Interviewer: The target is ComA from Haemophilus sputorum, a membrane protein bacteria use to take up DNA; the sequence here may be only one domain. The binder is a 73-residue minibinder.
Target: MSLFPRLNTSKSIKKQQIGLSEDDSRYCLVHLQAEMPTVLWQEKPYSAELLCQQAVGNLKNFTIIRPIPHHYIWRKSLFLAKQANQDIIYRQIIQVLKQELPIALEEIYFDYLIEPITESDSVRIVIYALRKNFAQPLMLNTSTILDCELHCAQRALHFLYPESTENQYHFRGKTVQFKAHEPIFSDISQGLGVNNDPLYLTALGAALWS
Starting binder: RSFFERFFERSGMSEDEFKKLLWRLYRFAFRRKRRTDDPELKAAAGALMDEIFDVLHDRGMLWIDPNEGDDDD

Here is the predicted structure of the unmutated complex.
Amino acid sequence: MSLFPRLNTSKSIKKQQIGLSEDDSRYCLVHLQAEMPTVLWQEKPYSAELLCQQAVGNLKNFTIIRPIPHHYIWRKSLFLAKQANQDIIYRQIIQVLKQELPIALEEIYFDYLIEPITESDSVRIVIYALRKNFAQPLMLNTSTILDCELHCAQRALHFLYPESTENQYHFRGKTVQFKAHEPIFSDISQGLGVNNDPLYLTALGAALWS
Amino acid sequence: RSFFERFFERSGMSEDEFKKLLWRLYRFAFRRKRRTDDPELKAAAGALMDEIFDVLHDRGMLWIDPNEGDDDD
Repeated sequence: MSLFPRLNTSKSIKKQQIGLSEDDSRYCLVHLQAEMPTVLWQEKPYSAELLCQQAVGNLKNFTIIRPIPHHYIWRKSLFLAKQANQDIIYRQIIQVLKQELPIALEEIYFDYLIEPITESDSVRIVIYALRKNFAQPLMLNTSTILDCELHCAQRALHFLYPESTENQYHFRGKTVQFKAHEPIFSDISQGLGVNNDPLYLTALGAALWS
Repeated sequence: RSFFERFFERSGMSEDEFKKLLWRLYRFAFRRKRRTDDPELKAAAGALMDEIFDVLHDRGMLWIDPNEGDDDD
């Protein structure tokens, strides 16, 4: 699931992709398409471009998926009738963005997901928006995808623990529930701790993006 | 430094209290902007939204957890 638009309009381009996560001091890169998963660590101020080139050589043929801290993502839910087609949904999203954000539409990236509601004539639309000024320095090539770190963590946990019935985990000092389509974040420190470094977890989840 | 950040530093409120205050003011400004016919008030409300949004973004406070009142009017 992508939270932000991709510049790649052809889905036939290679399935080569890497996940690249970062914090203030480090990068973590995960590349799953080698026979053995490749995990690379590098300290800043080392270049993100050089790290990706070290892993895969030529960036032009790779999709780079980068987790974005959820703190910088504007998020809103709305409810629409199930009969609404894609054009109607898109126009409603545009209207909400224009009304509620003080930023011109041309200065934001946005994406959405549609969640069906059991036994209802409505669907839930979750809109995500990110400022272009924040996002653009993170774009390493035209195929770069920015994804919410919480969704990256969710994918990684489902990959690492596919038979687990637990759907509450500690992530970055908070409890996250992964039972719903969207992660639910809580200040209450409950749930299972994860042994994995958050940078590895989010880079892995980014590498699993589809 | 914005007025809101100087206010926060002097107020003694927690980060969470500050985030909630900013979002309440933002939503108030949004409602005024939407509902008023006065072009000067509409512009002032928009400018207030813009300033608050910049603070929310720069401090990493844009995310509202699904359980925390998307519906707060």
Where does it sit?

Designer: On the target's His70 to Ser77 stretch, the Lys98 to Ile103 segment, Arg131, and the strand around Phe185. The site mixes greasy patches, charged side chains and open backbone. The structures are computed, and each verdict on binding comes from a predicted interface score, not a measurement.

Interviewer: The first step is Y26L/F30M/D65F. What do the old residues touch?

Designer: On helix 2, Tyr26 hydrogen-bonds to the target's Glu100 backbone and packs on Pro102, while Phe30 lies on Gln99 and Glu100. On helix 4, Asp65 hydrogen-bonds to Phe185's backbone. Predicted affinity decreases, so the parent stays. Leu26 and Phe65 keep some packing, but both side-chain hydrogen bonds vanish, which probably costs more than Met30's new contacts with Leu101 and Pro102 return.

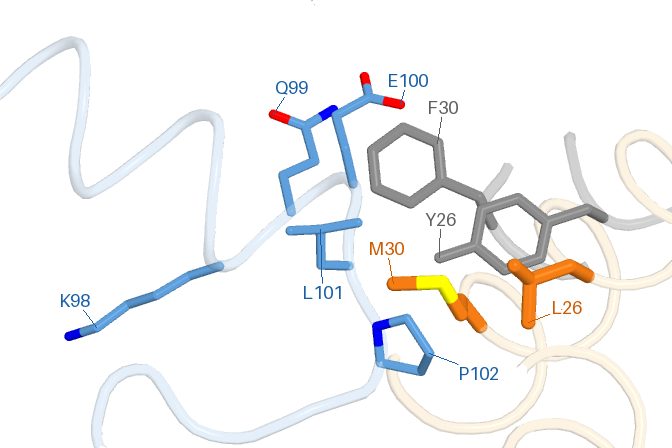
Y26L and F30M beside the target's Glu100 and Pro102, with old side chains gray, new ones orange and target residues blue. Only one of the repeated predictions is pictured each time, with dashes for its possible hydrogen bonds; the discussion ignores those that don't recur across predictions.

Interviewer: From the same parent, L62F/I64D/P66I?

Designer: Leu62, in the loop before helix 4, pairs backbone to backbone with the target's His71 and packs on Tyr72 and Ile73. Ile64 only grazes Arg75; Pro66 rests on it. This step is predicted to impair binding severely, and the parent stands. The model finds no reliable placement, so there are no new contacts to read. Phe62's bulk may not fit, but the three changes can't be separated.

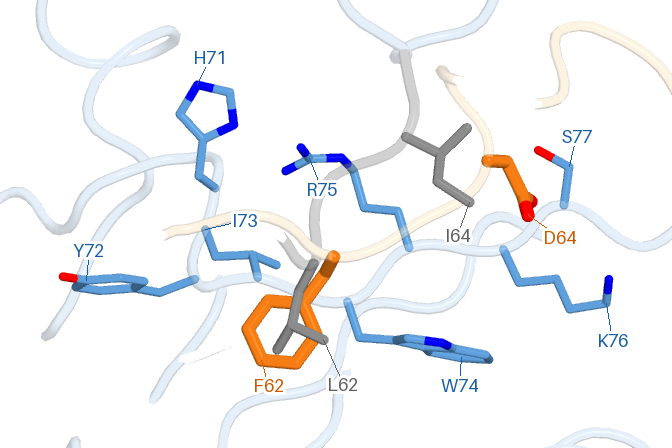
L62F and I64D near the target's His71, Ile73 and Arg75.

Interviewer: Next, F30W/F53L/L62S, again on that parent?

Designer: Phe30 and Leu62 have the roles already described. Phe53, on helix 3, packs on the target's Leu101, Pro102, Ile103 and Arg131. The result is far inferior by the score, and the parent is kept. The pose is lost again. Leu53 and Ser62 are both smaller than what they replace, so lost packing is a plausible reason.

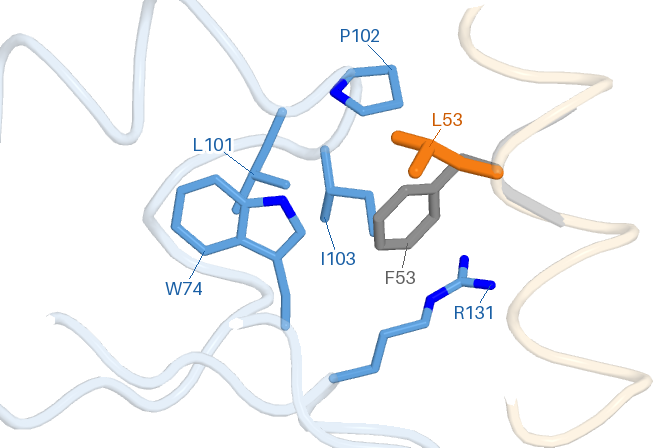
F53L laid onto the parent's pose, near the target's Leu101, Pro102, Ile103 and Arg131.

Interviewer: And M49Y/W63F?

Designer: Met49, on helix 3, lies only lightly against Gln99, Glu100 and Pro102. Trp63, in the loop, covers His70, Ile73, Arg75, Tyr128, Cys148 and Leu150. Predicted binding is greatly reduced; the parent remains. No dependable pose comes back. Phe63 has a smaller aromatic face, which may leave part of that patch uncovered, though Tyr49 could share the blame.

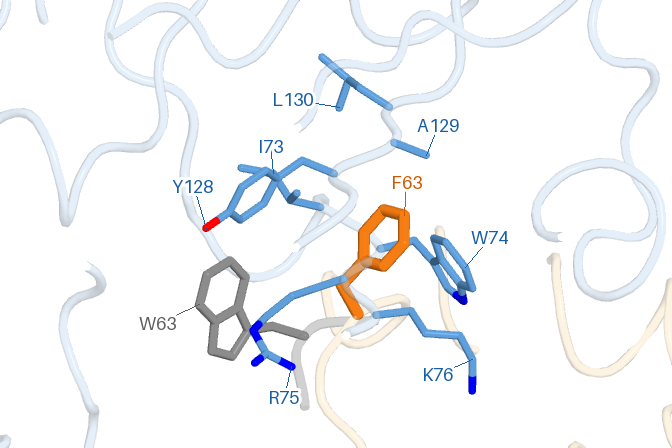
W63F laid onto the parent's pose, near the target's Ile73, Arg75 and Tyr128.

Interviewer: The next step is F53Y/D65N/P66V. What is at stake?

Designer: Phe53's greasy packing, Asp65's hydrogen bond to Phe185's backbone, and Pro66's contact with Arg75. Binding is predicted to diminish drastically, so the parent holds. With no trustworthy pose, the contacts can't say why. Tyr53 does bring a polar hydroxyl to a mostly greasy spot, and Asn65 drops a negative charge near Arg75; either might matter.

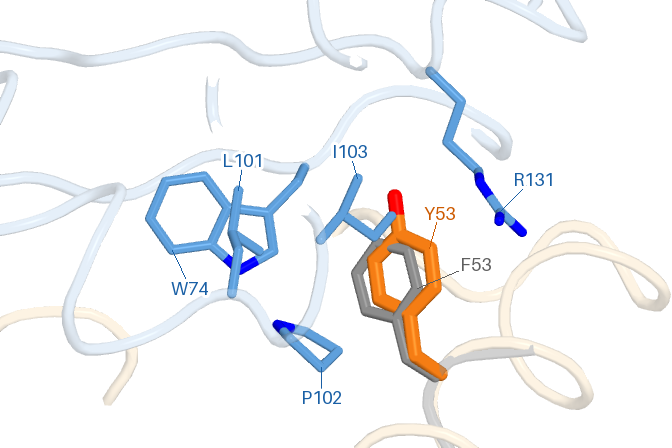
F53Y laid onto the parent's pose, near the target's Leu101, Pro102, Ile103 and Arg131.

Interviewer: F30K/L62E puts charges at two familiar positions?

Designer: Yes, in place of Phe30 on Gln99 and Glu100, and Leu62 on Tyr72 and Ile73. Predicted affinity drops steeply and the parent is unchanged. The interface can't be placed with confidence. A charged Glu62 probably suits Leu62's greasy contacts poorly; Lys30 is harder to explain, since Glu100 is negative.

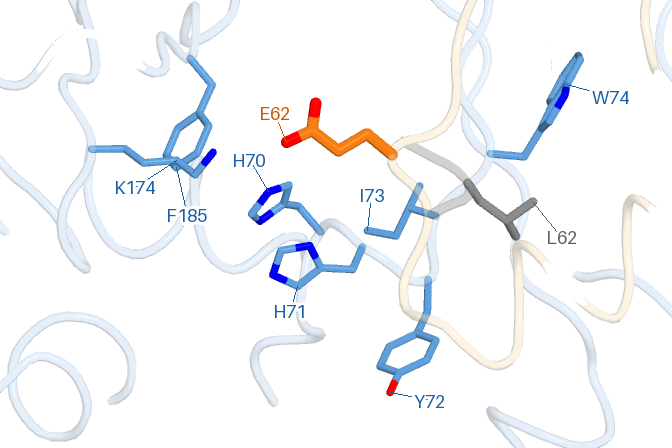
L62E laid onto the parent's pose, near the target's His71, Tyr72 and Ile73.

Interviewer: Now F30I/G46F/D70Y?

Designer: Phe30 packs on Gln99 and Glu100. Gly46, on helix 3, has no steady contact. Asp70, near the end of the chain, forms a salt bridge with the target's Arg75 and a hydrogen bond to Ser77. This step is superior by the score and becomes the parent. Ile30 keeps Glu100, Phe46 reaches Pro102, and Met49 now packs on both. Tyr70 touches nothing steadily, so the salt bridge is gone. The added greasy packing around Pro102 may outweigh that loss.

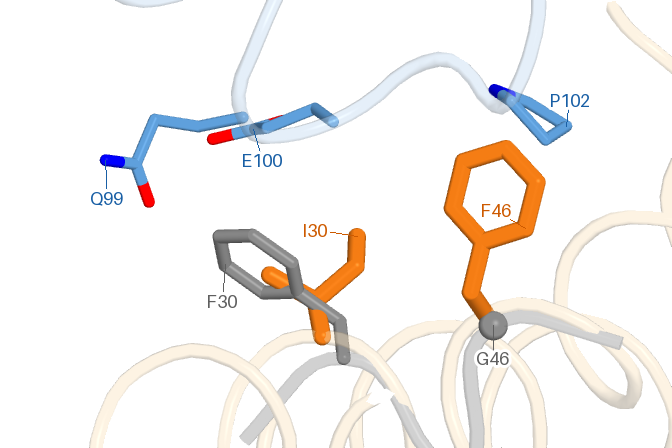
F30I and G46F around the target's Gln99, Glu100 and Pro102.

Interviewer: On that new parent, K33R/D50A?

Designer: Lys33, on helix 2, brushes Lys98 and Gln99. Asp50, on helix 3, packs on Pro102. Predicted binding is improved, and the pair is carried forward. Arg33 hydrogen-bonds to Lys98's backbone, and Ala50 still packs on Pro102. Removing a charge beside a greasy proline may help too, but the two effects aren't isolated.

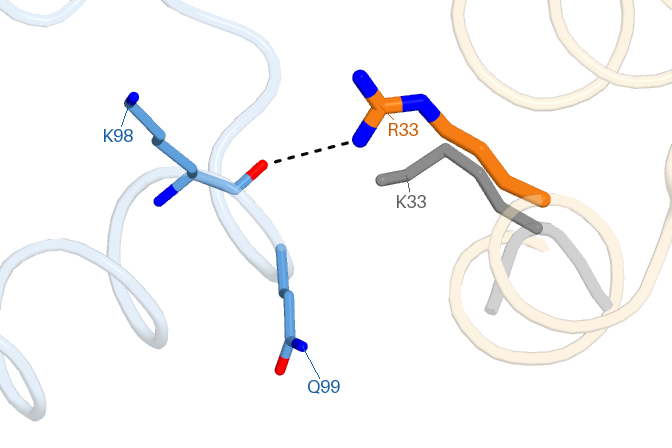
K33R beside the target's Lys98 and Gln99.

Interviewer: R33A/R34H revisits that arginine and its neighbor?

Designer: Arg33 holds Lys98's backbone; Arg34 barely meets Gln99. The step is predicted to weaken binding, so the parent stays. His34 gains packing on Gln99 and a hydrogen bond to its backbone, but Ala33 has no steady contact and Phe46 loses Pro102. The new bond apparently doesn't make up for those losses.

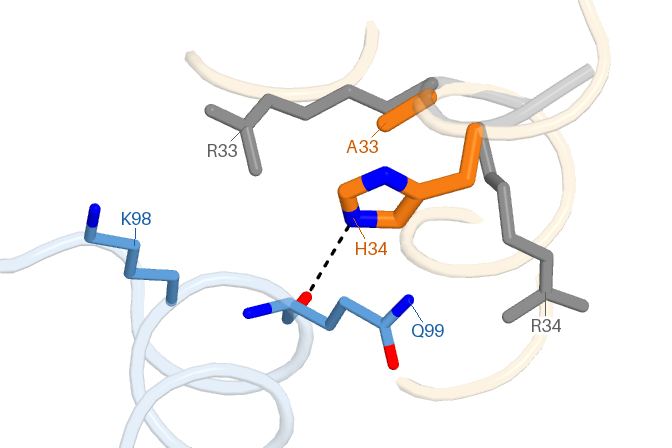
R33A and R34H beside the target's Lys98 and Gln99.

Interviewer: Then F46W/M61L/D65T?

Designer: Phe46 packs on Pro102, Met61 in the loop just grazes His71, and Asp65 hydrogen-bonds to Phe185's backbone. By the score, this version is inferior; the parent remains. Trp46 and Leu61 keep the old contacts. Thr65 packs on Pro183 and Phe185 but loses the hydrogen bond, and Arg33 loses its own. Those two lost bonds are the likeliest cost.

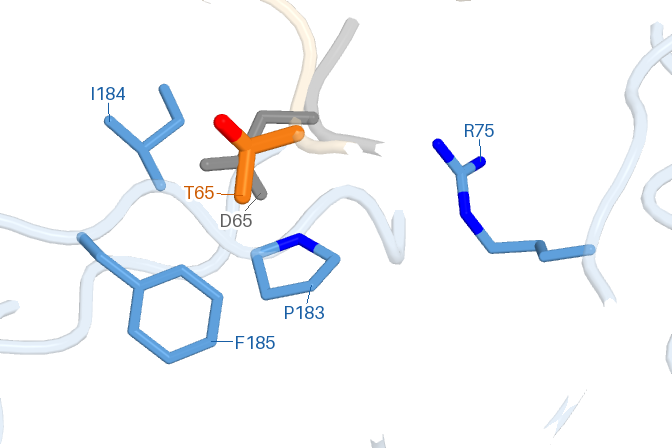
D65T near the target's Arg75, Pro183 and Phe185.

Interviewer: I64D/P66E/E68Y?

Designer: Ile64's backbone hydrogen-bonds to Arg75, Pro66 packs on Glu182 and Ile184, and Glu68, on helix 4, has no steady contact. Predicted affinity increases, giving a new parent. Asp64 and Glu66 end up without steady contacts, but Tyr68 packs on Arg75, Ser77, Arg124, Val126 and Glu182, and hydrogen-bonds to Arg124 and, through its backbone, Ser77. Tyr68 looks like the main gain, though it isn't tested alone.

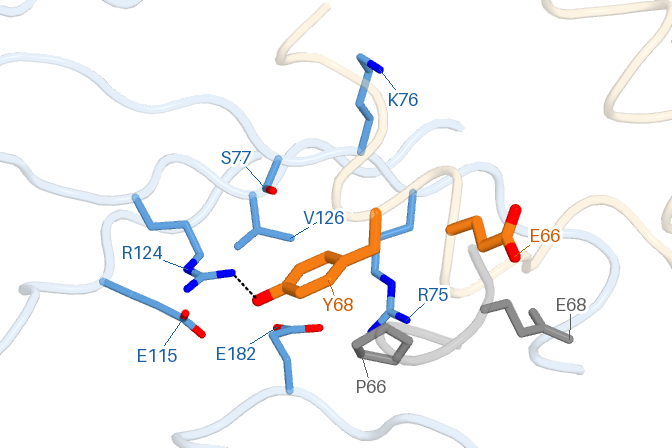
P66E and E68Y near the target's Arg75, Ser77, Arg124 and Glu182, with the old binder laid onto the new pose.

Interviewer: With those in place, I30K/F53R/D71L?

Designer: Ile30 packs on Glu100, Phe53 on its greasy patch and Arg131, and Asp71, near the chain's end, on nothing steady. Binding is predicted to suffer badly, and the parent stands. No firm pose emerges. Arg53 would bring a positive charge towards the target's Arg131, a likely clash of charges.

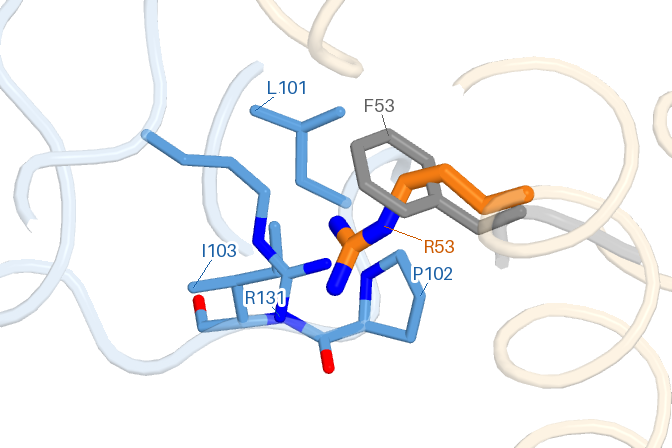
F53R laid onto the parent's pose, near the target's Leu101, Pro102, Ile103 and Arg131.

Interviewer: Y26F/R34Y/H57A?

Designer: Tyr26 hydrogen-bonds to Glu100's backbone and packs on Pro102, Arg34 grazes Gln99, and His57, on helix 3, packs on Tyr72, Arg131 and Phe134. Predicted binding is much reduced, so the parent stays. Phe26 keeps Pro102 but has no hydroxyl to bond with, Tyr34 packs on Gln99, and Ala57 is too small to do more than graze. Asp65 also loses its contacts, so the blame is shared.

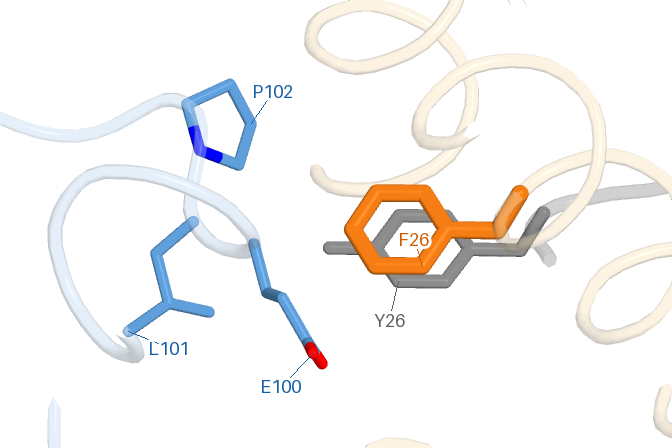
Y26F near the target's Glu100 and Pro102.

Interviewer: M49K/F53D/D71Q?

Designer: Met49 packs on Glu100 and Pro102, Phe53 on its usual patch, and Asp71 on nothing steady. The change is far inferior by the score; the parent is retained. Again the placement is unreliable. Charge at 53 probably fits poorly among Leu101, Pro102 and Ile103.

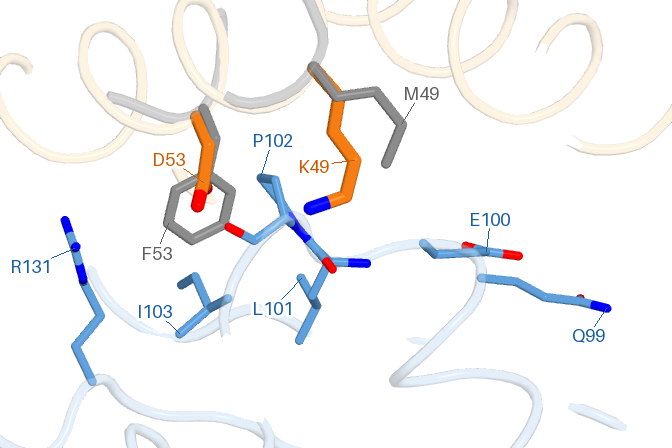
M49K and F53D laid onto the parent's pose, near the target's Glu100, Pro102 and Arg131.

Interviewer: And M61Y/W63F/D71Y?

Designer: Met61 grazes His71 and Asp71 is free. Trp63 spans His70, Ile73, Arg75, Cys148, Leu150, Pro183 and Phe185. Predicted affinity decreases, and the parent holds. Tyr71 finds Phe79, Leu80 and Gln92, but Phe63 gives up Leu150, Pro183 and Phe185, and Asp54 loses its salt bridge with Arg131. The smaller ring may explain part of this.

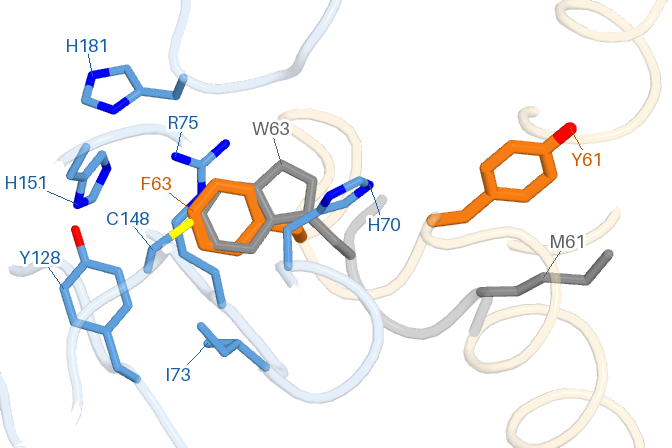
M61Y and W63F near the target's His70, Ile73, Arg75 and Cys148.

Interviewer: So which design finishes best?

Designer: The parent from the I64D/P66E/E68Y step, predicted to be far better than the start.
Final binder: RSFFERFFERSGMSEDEFKKLLWRLYRFAIRRRRRTDDPELKAAAFALMAEIFDVLHDRGMLWDDENYGYDDD

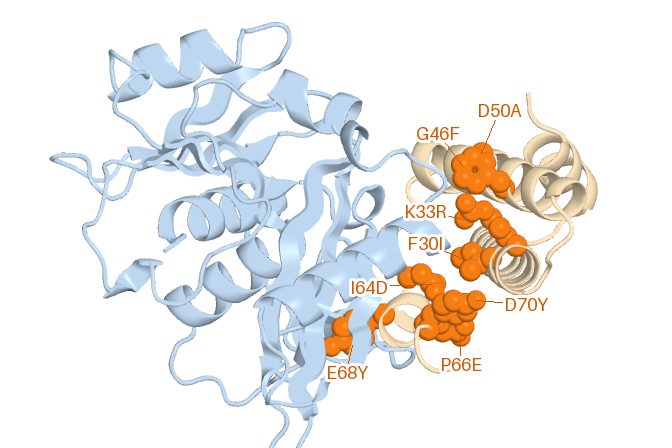
The whole final complex, target pale blue and binder pale orange, with side chains that differ from the start as orange spheres.

Interviewer: What does this target want from a binder?

Designer: The predictions favor a large greasy Phe53 against Leu101, Pro102 and Ile103: Leu, Tyr, Arg and Asp all fare far worse there, though always alongside other changes. With the same caution, they favor Leu62 over Phe, Ser or Glu, and the broad Trp63 over Phe. Around Pro102, Phe46, Met49 and Ala50 pack well, and Ile30 sits in the improved designs, while Lys30 fails twice in company.

Polar side chains matter where they reach backbone: Tyr26 to Glu100, Arg33 to Lys98, Asp65 to Phe185. Every replacement tried at those three positions, apart from Lys33 giving way to Arg, comes in a step that scores worse. Tyr68 suits the Arg75, Ser77 and Arg124 area, and Asp54 pairs with Arg131. What to avoid is charge in the greasy patches, trimming the big aromatics, and trading away a backbone hydrogen bond for a little extra packing.